Student: The target is an ATP-cone domain-containing protein from the DPANN group, possibly just one domain of it: MVKVVKKGGKKEAFVPKKIRTSVQMAAKEAGMAPRQIGDLIEDVAEPVIKLYSKRRVVKTADLRRSLLGRLDRKAKKVSAAWRRHERKRKKK

The starting antibody Fv, with heavy (HC) and light (LC) chains each numbered sequentially, is: VH: EVQLVESGPGLVQPSQSLSITCTVSGFSLTDKQKHWVRQSPGKGLEWLGVIFSSGLKMYNAAFISRLSITKDNSKSQVFFKMNSLQPNDTAVYYCDRNFSYDISDDYWGQGTLVTVSA VL: DVLMTQSPLSLPVSLGDQASISCRSSQTLYDSNGGNYLEWYLQKPGQSPKLLIYKVSNHEYGVPDRFSGSGSGTDFTLKISRVEAEDLGVYYCFQDFFTPPTFGGGTKLEIK

A model of the two together, with the target as the first chain:
């Protein structure tokens, strides 16, 4: 049973669908067409899910760094959209 | 062998709903996204929507108010539902497996003709 | 929606001829990371469309070398160096860079 450790030490269940959804939403907001989004899920979300699904505990920061590192190489407009969303949430 | 087979009603009365089932074999439904496309004499080929491997969906804005795409991975089936059909919705409806740029990833069903009576 | 304009609408040929089909998009399909998101499909009589070419010039599995794609940005071309009977049908260009993805109106390759 994989656990995600958030900032502040709180633990939550590791939910692969949440990772896929986050990538999809960022890609959609970046204006990607459906097949590009599908390719991005296969090339970014799935490898990260596979890598971290074997661990008992995963830090949110490590998960975020892995996803954004892959997005920065594969689709810069998507990683920019992701970071833009993070900035908006901090102001609220 | 990869196959996609559409099963639909053939004839639909105006204002009724259309339901089409795409049954897939030869690959895991959890691996690839499934697209729906139709082909009509008036509008040619039109992309309608997609269900991603995650279960999330995107729809063509022109159809979003009346379109629903779902799936059942255990049955290897994708379901297409469109409400409020009119005669100009007469078309051949296809389900299509998402391709990647790897060998043999692009597969279309043979299509199912849906006729909306006048 | 991105408009995909094909020409000619009908292309009569003799077997063995070279054929050339043009596709123009109303917006650039070029992405600095992914290249051009332009595809070609062939629909033979009574069949569903089948992918021939993706990302402008790459062959789908089983597509003969006599097919070649070229172009960038908004202007794209599909060429058939020596038309065979199995090549007859309707050719569609397709973009999947913008939502909704859109098809061209088709070019019918037919015998004179």
């Amino acid at each position: 049973m994989v656990k995600v450790v958030k900032k502040g030490g709180k633990k939550e269940a590791f939910v692969p669908k949440k990772i896929r959804t986050s990538v999809q939403m960022a890609a959609k907001e970046a204006g990607m067409a459906p097949r590009q989004i599908g390719d991005l899920i296969e090339d970014v979300a799935e490898p990260v899910i596979k890598l971290y699904s074997k661990r008992r505990v995963v830090k949110t920061a490590d998960l975020r760094r892995s996803l954004l590192g892959r997005l920065d190489r594969k689709a810069k407009k998507v990683s920019a959209a992701w970071r833009r969303h993070e900035r908006k949430r901090k102001k609220k | 062998e990869v196959q996609l087979v559409e099963s639909g009603p053939g004839l639909v009365q105006p204002s009724q709903s259309l339901s089409i089932t795409c049954t897939v074999s030869g690959f895991s439904l959890t691996d690839k996204q499934k697209h729906w496309v139709r082909q009509s004499p008036g509008k040619g080929l039109e992309w309608l929507g997609v269900i991603f491997s995650s279960g999330l969906k995107m729809y063509n804005a022109a159809f979003i108010s009346r379109l629903s795409i779902t799936k059942d991975n255990s049955k290897s089936q994708v379901f297409f539902k469109m409400n409020s059909l009119q005669p100009n919705d007469t078309a051949v409806y296809y389900c299509d497996r998402n391709f990647s740029y790897d060998i043999s990833d692009d597969y279309w069903g043979q299509g199912t003709l849906v006729t909306v009576s006048a | 929606d991105v408009l995909m304009t094909q020409s000619p609408l009908s292309l009569p040929v003799s077997l063995g001829d070279q054929a050339s089909i043009s596709c123009r998009s109303s917006q650039t399909l070029y992405d600095s990371n992914g290249g051009n998101y332009l595809e070609w499909y062939l629909q033979k009589p009574g069949q569903s469309p089948k992918l021939l070419i993706y990302k402008v010039s790459n062959h789908e599995y089983g597509v003969p070398d006599r097919f070649s794609g070229s172009g960038s940005g908004t202007d794209f071309t599909l060429k058939i160096s020596r038309v065979e009977a199995e090549d007859l049908g309707v050719y569609y260009c397709f973009q999947d860079f913008f939502t909704p993805p859109t098809f061209g109106g088709g070019t019918k390759l037919e015998i004179k």

Tutor: All structures and binding effects here are computed, not measured, and may be mistaken.

Student: How do HC Leu56His in CDR-H2 and LC Phe98Ile and Thr99Phe in CDR-L3 affect binding strength?

Tutor: The starting design has no reliable pose, so their original contacts are unknown. Predicted binding strength decreases. The variant's placement is also uncertain, leaving no structural explanation.

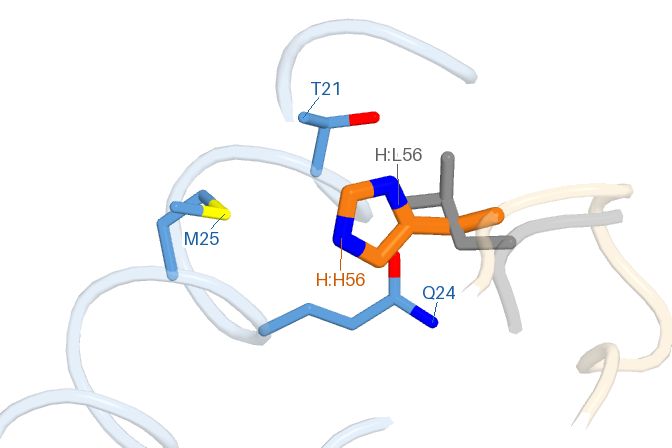
HC Leu56His near target Thr21, Gln24 and Met25, with the old side chain gray, the new one orange and target residues blue. Only one of the repeated predictions is pictured each time, with dashes for its possible hydrogen bonds; the text goes by what most predictions agree on, which may be fewer bonds.

Student: What happens to binding with HC Asp102Lys, in CDR-H3 of that same starting design?

Tutor: It likely goes up sharply. Lys102 forms a salt bridge with target Asp43, so reversing the charge probably turns repulsion from an acidic patch into attraction. This becomes the baseline.

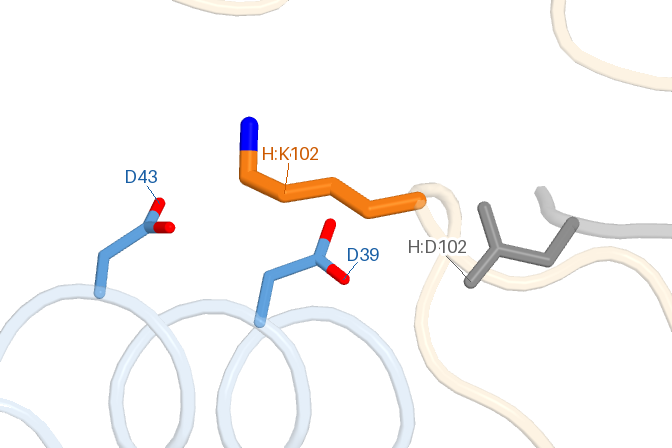
HC Asp102Lys with target Asp39 and Asp43, the old binder overlaid on the new pose.

Student: HC Asn98, in CDR-H3, hydrogen-bonds to and rests against target Arg35. What's Asn98Pro likely to do to binding?

Tutor: Likely enhance it. Proline loses the hydrogen bond but keeps the packing, and the pose shifts, bringing HC Gln33 to target Asp39. The ring may stiffen the loop in a useful shape. Pro98 joins the baseline.

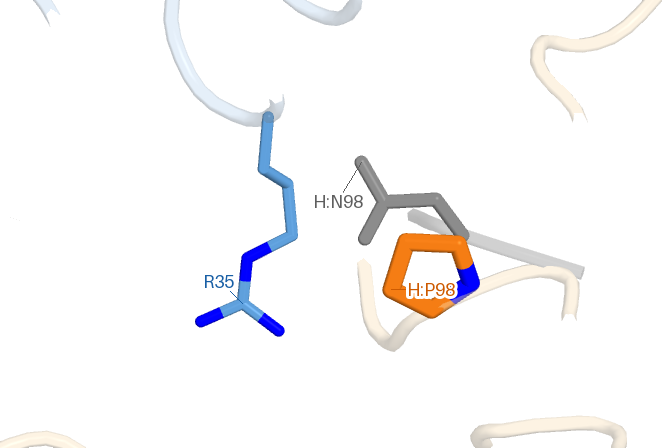
HC Asn98Pro with target Arg35, the old binder overlaid on the new pose.

Student: How would you characterise the bound state with HC Gln33Lys, HC Met58Val and LC Asp31Glu?

Tutor: Gln33, in CDR-H1, hydrogen-bonds to target Arg35, Asp39 and Glu42. Met58 lies against target Pro34 and Ile37, and Asp31 pairs with target Lys77. The modelled bound state is strongly destabilised. In a different pose, Lys33 pairs with Asp39, but Val58 loses Ile37 and Glu31 has no lasting partner. Those losses may outweigh the new salt bridge. The baseline stays.

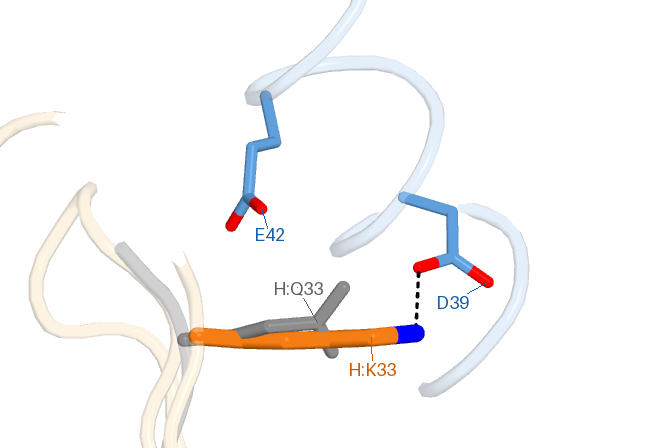
HC Gln33Lys with target Asp39 and Glu42, the old binder overlaid on the new pose.

Student: LC Phe97, in CDR-L3, grazes target Gly31, Ala33 and Gln36. What is the impact of Phe97Ile?

Tutor: Predicted binding strength is essentially unaffected. Isoleucine still brushes Gly31 and Ala33, suggesting the ring adds little. The baseline keeps phenylalanine.

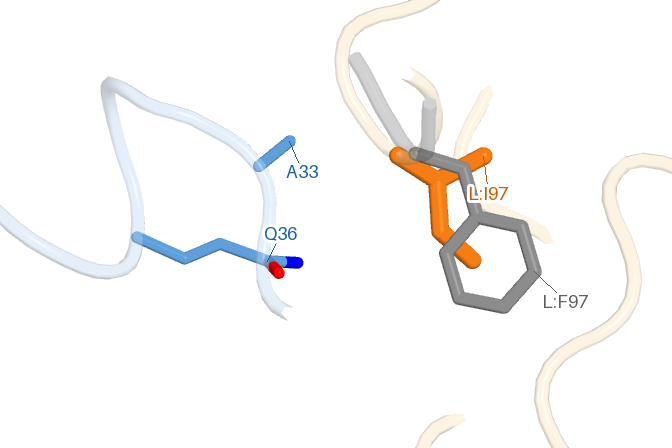
LC Phe97Ile with target Ala33 and Gln36.

Student: What happens with HC Phe52Leu, Phe99Tyr and Ser100Ile?

Tutor: Phe52, in CDR-H2, covers target Gln24, Pro34, Ile37, Gly38 and Ile41, while Phe99 and Ser100 skim target Arg35 and Asp39 respectively. Binding likely goes far down, so the baseline holds. Tyr99 gains a backbone hydrogen bond to Arg35 and Ile100 meets Asp39, but Leu52 retains only Gly38. Losing the ring's broad coverage is a plausible cause, though not isolated.

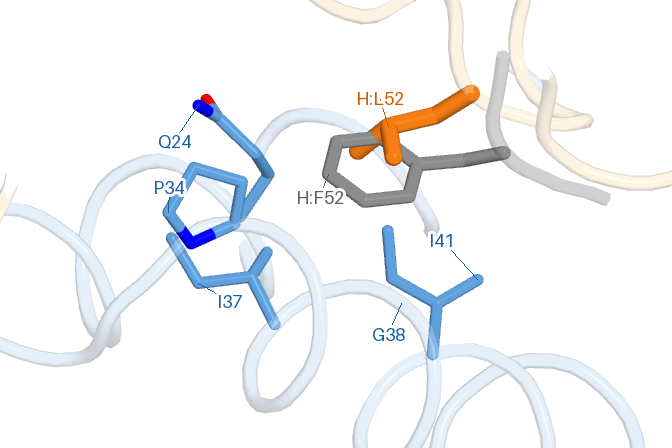
HC Phe52Leu with target Gln24, Pro34, Ile37, Gly38 and Ile41.

Student: What are HC Ser53Asp, Lys57Thr and Ser104Leu likely to do?

Tutor: In CDR-H2, Ser53 lightly contacts target Ile41, Glu42 and Glu46, and Lys57 brushes target Gln24. Ser104 has no regular partner. The changes likely enhance binding. The pose shifts, Asp53 and HC Ser54 hydrogen-bond to Gln24, and Thr57's backbone bonds to target Lys28. Leu104 stays clear. A less positive loop may suit this basic stretch of helix. All three enter the baseline.

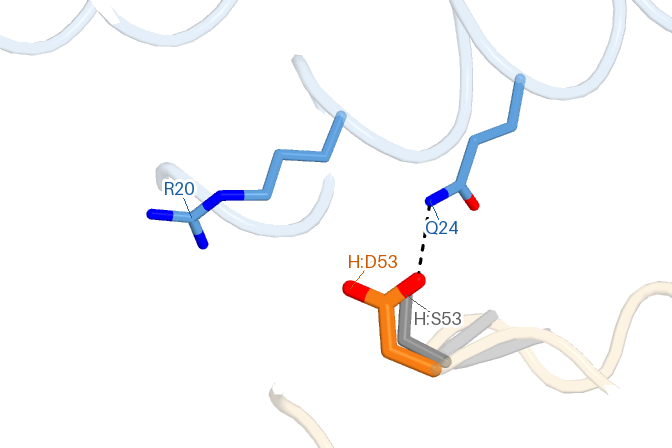
HC Ser53Asp with target Arg20 and Gln24, the old binder overlaid on the new pose.

Student: How does the bound state respond to HC Phe52Leu, HC Tyr101Gln and LC Ser32Asp?

Tutor: Phe52 now sits on target Gln24, Pro34 and Ile37, Tyr101 leans on target Glu42, and Ser32 makes no consistent contact. The bound state is predicted to be greatly destabilised. The pose moves, Leu52 again reaches only target Gly38, and neither Gln101 nor Asp32 engages. Either lost aromatic ring could be responsible. The baseline is unchanged.

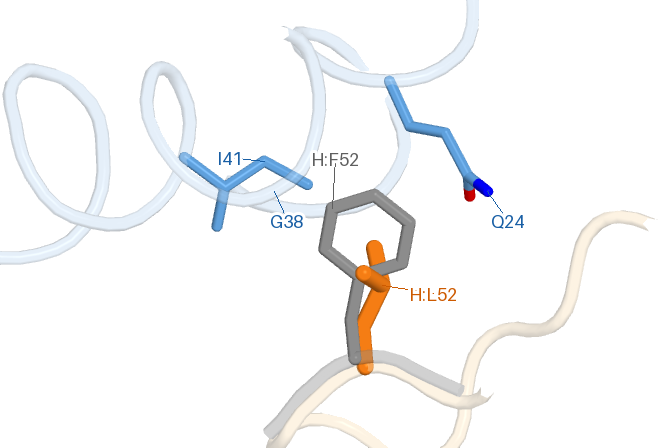
HC Phe52Leu with target Gln24, Gly38 and Ile41, the old binder overlaid on the new pose.

Student: What is the impact of HC Leu56Phe, HC Phe99Pro and LC Asp96Asn?

Tutor: Leu56 nestles against target Gln24, Met25 and Lys28. Phe99 skims target Arg35, with which Asp96, in CDR-L3, forms a salt bridge. Computed binding strength decreases, so none is kept. Phe56 keeps the same neighbours and Pro99 engages Arg35, but the salt bridge and HC Thr57's bond to Lys28 disappear. The bulkier ring might crowd CDR-H2, though the effects can't be separated.

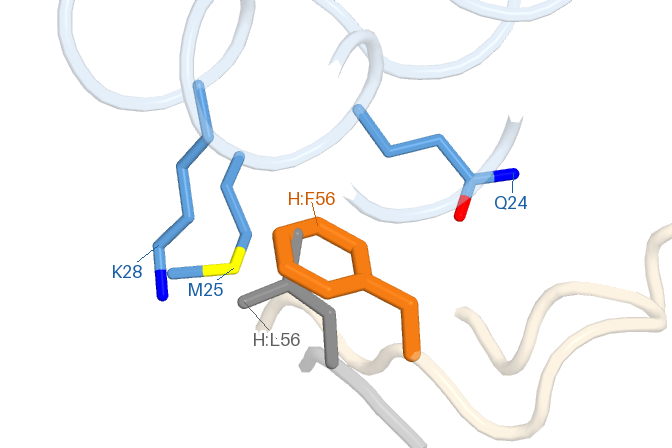
HC Leu56Phe with target Gln24, Met25 and Lys28.

Student: LC Phe97 now rests on target Gln36. What happens with Phe97Asp?

Tutor: Binding likely stays put, and so does the baseline. Asp97 bonds to Gln36 through the backbone, while gains and losses elsewhere may cancel. Even a charge seems tolerated here.

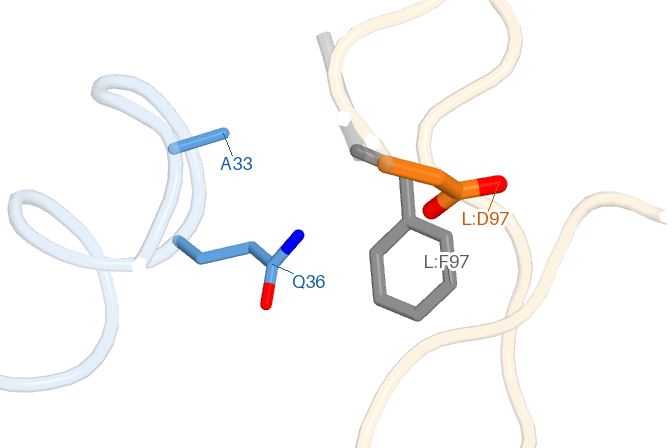
LC Phe97Asp with target Ala33 and Gln36.

Student: What are HC Thr30Gln, HC Leu56Ile and LC Asp96Met likely to do?

Tutor: Thr30, in CDR-H1, has no stable contact. Leu56 touches target Gln24, Met25 and Lys28, and Asp96 pairs with target Arg35. The changes likely enhance binding, and form the new baseline. Gln30 remains free, Ile56 keeps Gln24 and Met25, and Met96 lies against Arg35. The salt bridge is evidently dispensable, perhaps because methionine suits arginine's hydrocarbon stem, but the contacts don't clearly explain the gain.

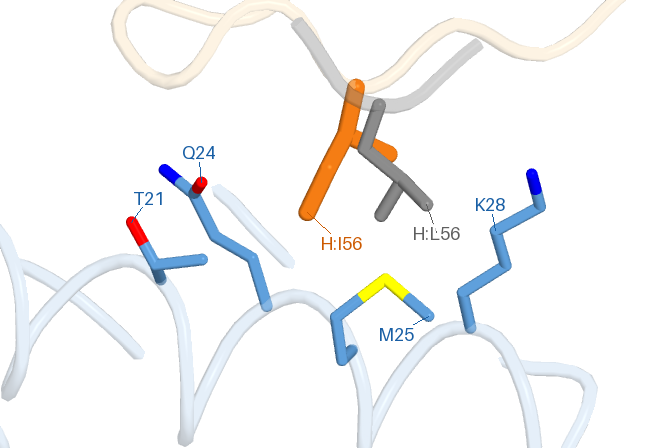
HC Leu56Ile with target Thr21, Gln24, Met25 and Lys28.

Student: HC Asp53 hydrogen-bonds to target Gln24. How would you characterise the effect of reverting it, Asp53Ser?

Tutor: The modelled bound state is strongly destabilised, so Asp53 stays. Serine still bonds to Gln24, which points to the charge: aspartate may be attracted to nearby target Arg20. Packing by HC Met58 on target Ile37 and HC Pro98 on target Arg35 is also lost, although other contacts form.

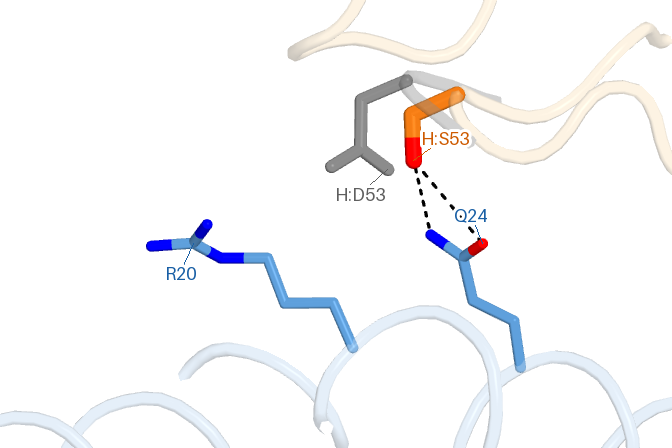
HC Asp53Ser with target Arg20 and Gln24.

Student: How do HC Ile56Tyr, HC Phe99Trp and LC Tyr37Leu affect binding strength?

Tutor: Ile56 contacts target Gln24 and Met25, Phe99 makes a backbone hydrogen bond with target Arg35, and Tyr37, in CDR-L1, meets target Gln36. Predicted strength decreases, leaving the baseline in place. Trp99 and Leu37 preserve their contacts, while Tyr56 trades Met25 for target Lys28. HC Lys32 loses its salt bridge to target Glu42, though others appear. Position 56 may prefer a compact aliphatic side chain, but that change isn't isolated.

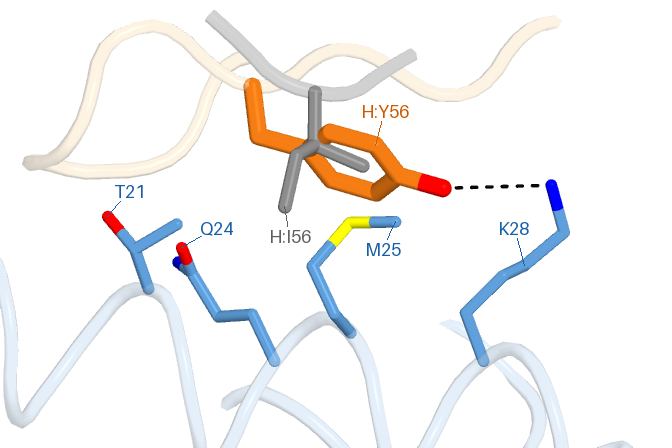
HC Ile56Tyr with target Thr21, Gln24, Met25 and Lys28.

Student: What happens with LC Phe97Leu, where the ring lies against target Gln36?

Tutor: Binding likely stays about level. Leucine just brushes target Ala33 and Gln36, consistent with a permissive edge position. The baseline retains Phe97.

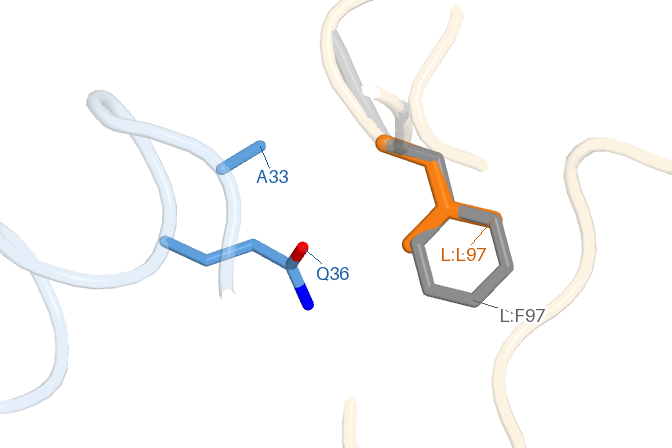
LC Phe97Leu with target Ala33 and Gln36.

Student: HC Gln30 has no persistent target contact. What's Gln30Thr likely to do?

Tutor: Likely next to nothing, and Gln30 remains. Threonine doesn't engage either, so the earlier gain probably came from HC Ile56, LC Met96 or both.

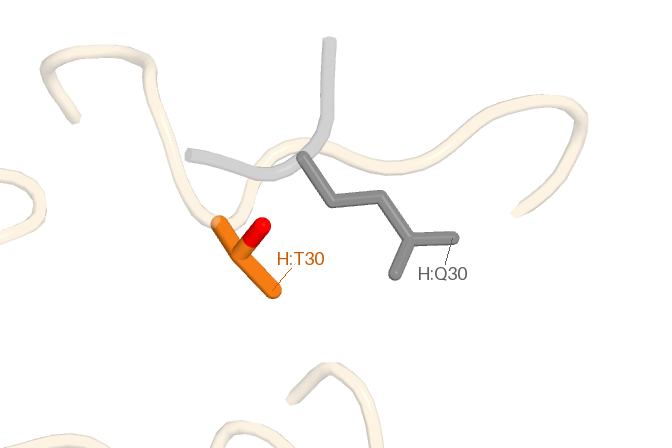
HC Gln30Thr, the old binder overlaid on the new pose, with no target residue close enough to draw.

Student: How would you characterise the bound state with HC Phe99Tyr, HC Lys102Arg and LC Tyr37Arg?

Tutor: Phe99 has its backbone bond to target Arg35, Lys102 now lies against target Glu42, and Tyr37 touches target Gln36. The predicted bound state is largely unaltered, so the baseline stands. Arg102 and Arg37 form salt bridges with target Glu42 and Asp39 respectively, while Tyr99 loses the backbone bond. These effects may offset each other, and exposed salt bridges often add little.

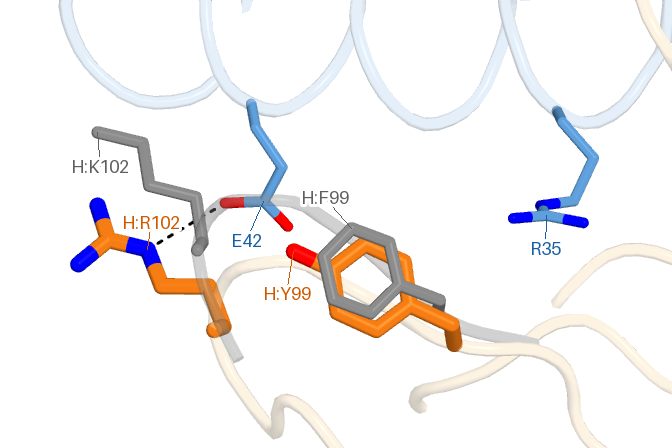
HC Lys102Arg and Phe99Tyr with target Arg35 and Glu42.

Student: Which design comes out best overall?

Tutor: The one carrying HC Thr30Gln, Ser53Asp, Leu56Ile, Lys57Thr, Asn98Pro, Asp102Lys and Ser104Leu, plus LC Asp96Met. It has a confident pose and far better predicted binding than the start: VH: EVQLVESGPGLVQPSQSLSITCTVSGFSLQDKQKHWVRQSPGKGLEWLGVIFDSGITMYNAAFISRLSITKDNSKSQVFFKMNSLQPNDTAVYYCDRPFSYKILDDYWGQGTLVTVSA VL: DVLMTQSPLSLPVSLGDQASISCRSSQTLYDSNGGNYLEWYLQKPGQSPKLLIYKVSNHEYGVPDRFSGSGSGTDFTLKISRVEAEDLGVYYCFQMFFTPPTFGGGTKLEIK

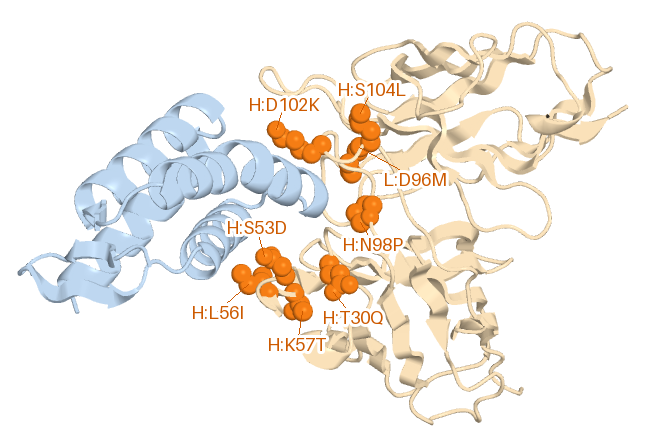
The final complex, with the target pale blue, the binder pale orange and side chains that differ from the start as orange spheres.

Student: So what does this target want from a binder?

Tutor: The predictions favor matched charges around a packed centre. The clearest preferences are a positive side chain at HC 102, facing target Glu42 and Asp43, and aspartate at HC 53, by target Gln24 and Arg20. Between them, HC Phe52 and Met58 cover target Pro34 and Ile37. Target Arg35 is held by HC Pro98, the backbone of HC Phe99, LC Met96 and a salt bridge from LC Glu39. Aliphatic HC Ile56 meets target Gln24 and Met25, and HC Tyr101 lies along target Asp39 and Asp43. LC 97 and HC 30 accept the alternatives tried.

Avoid aspartate at HC 102 and serine at HC 53. On evidence from combined changes only, the predictions also discourage shrinking HC Phe52, Met58 or Tyr101, or placing a ring at HC 56. An extra salt bridge is no guarantee of better predicted binding.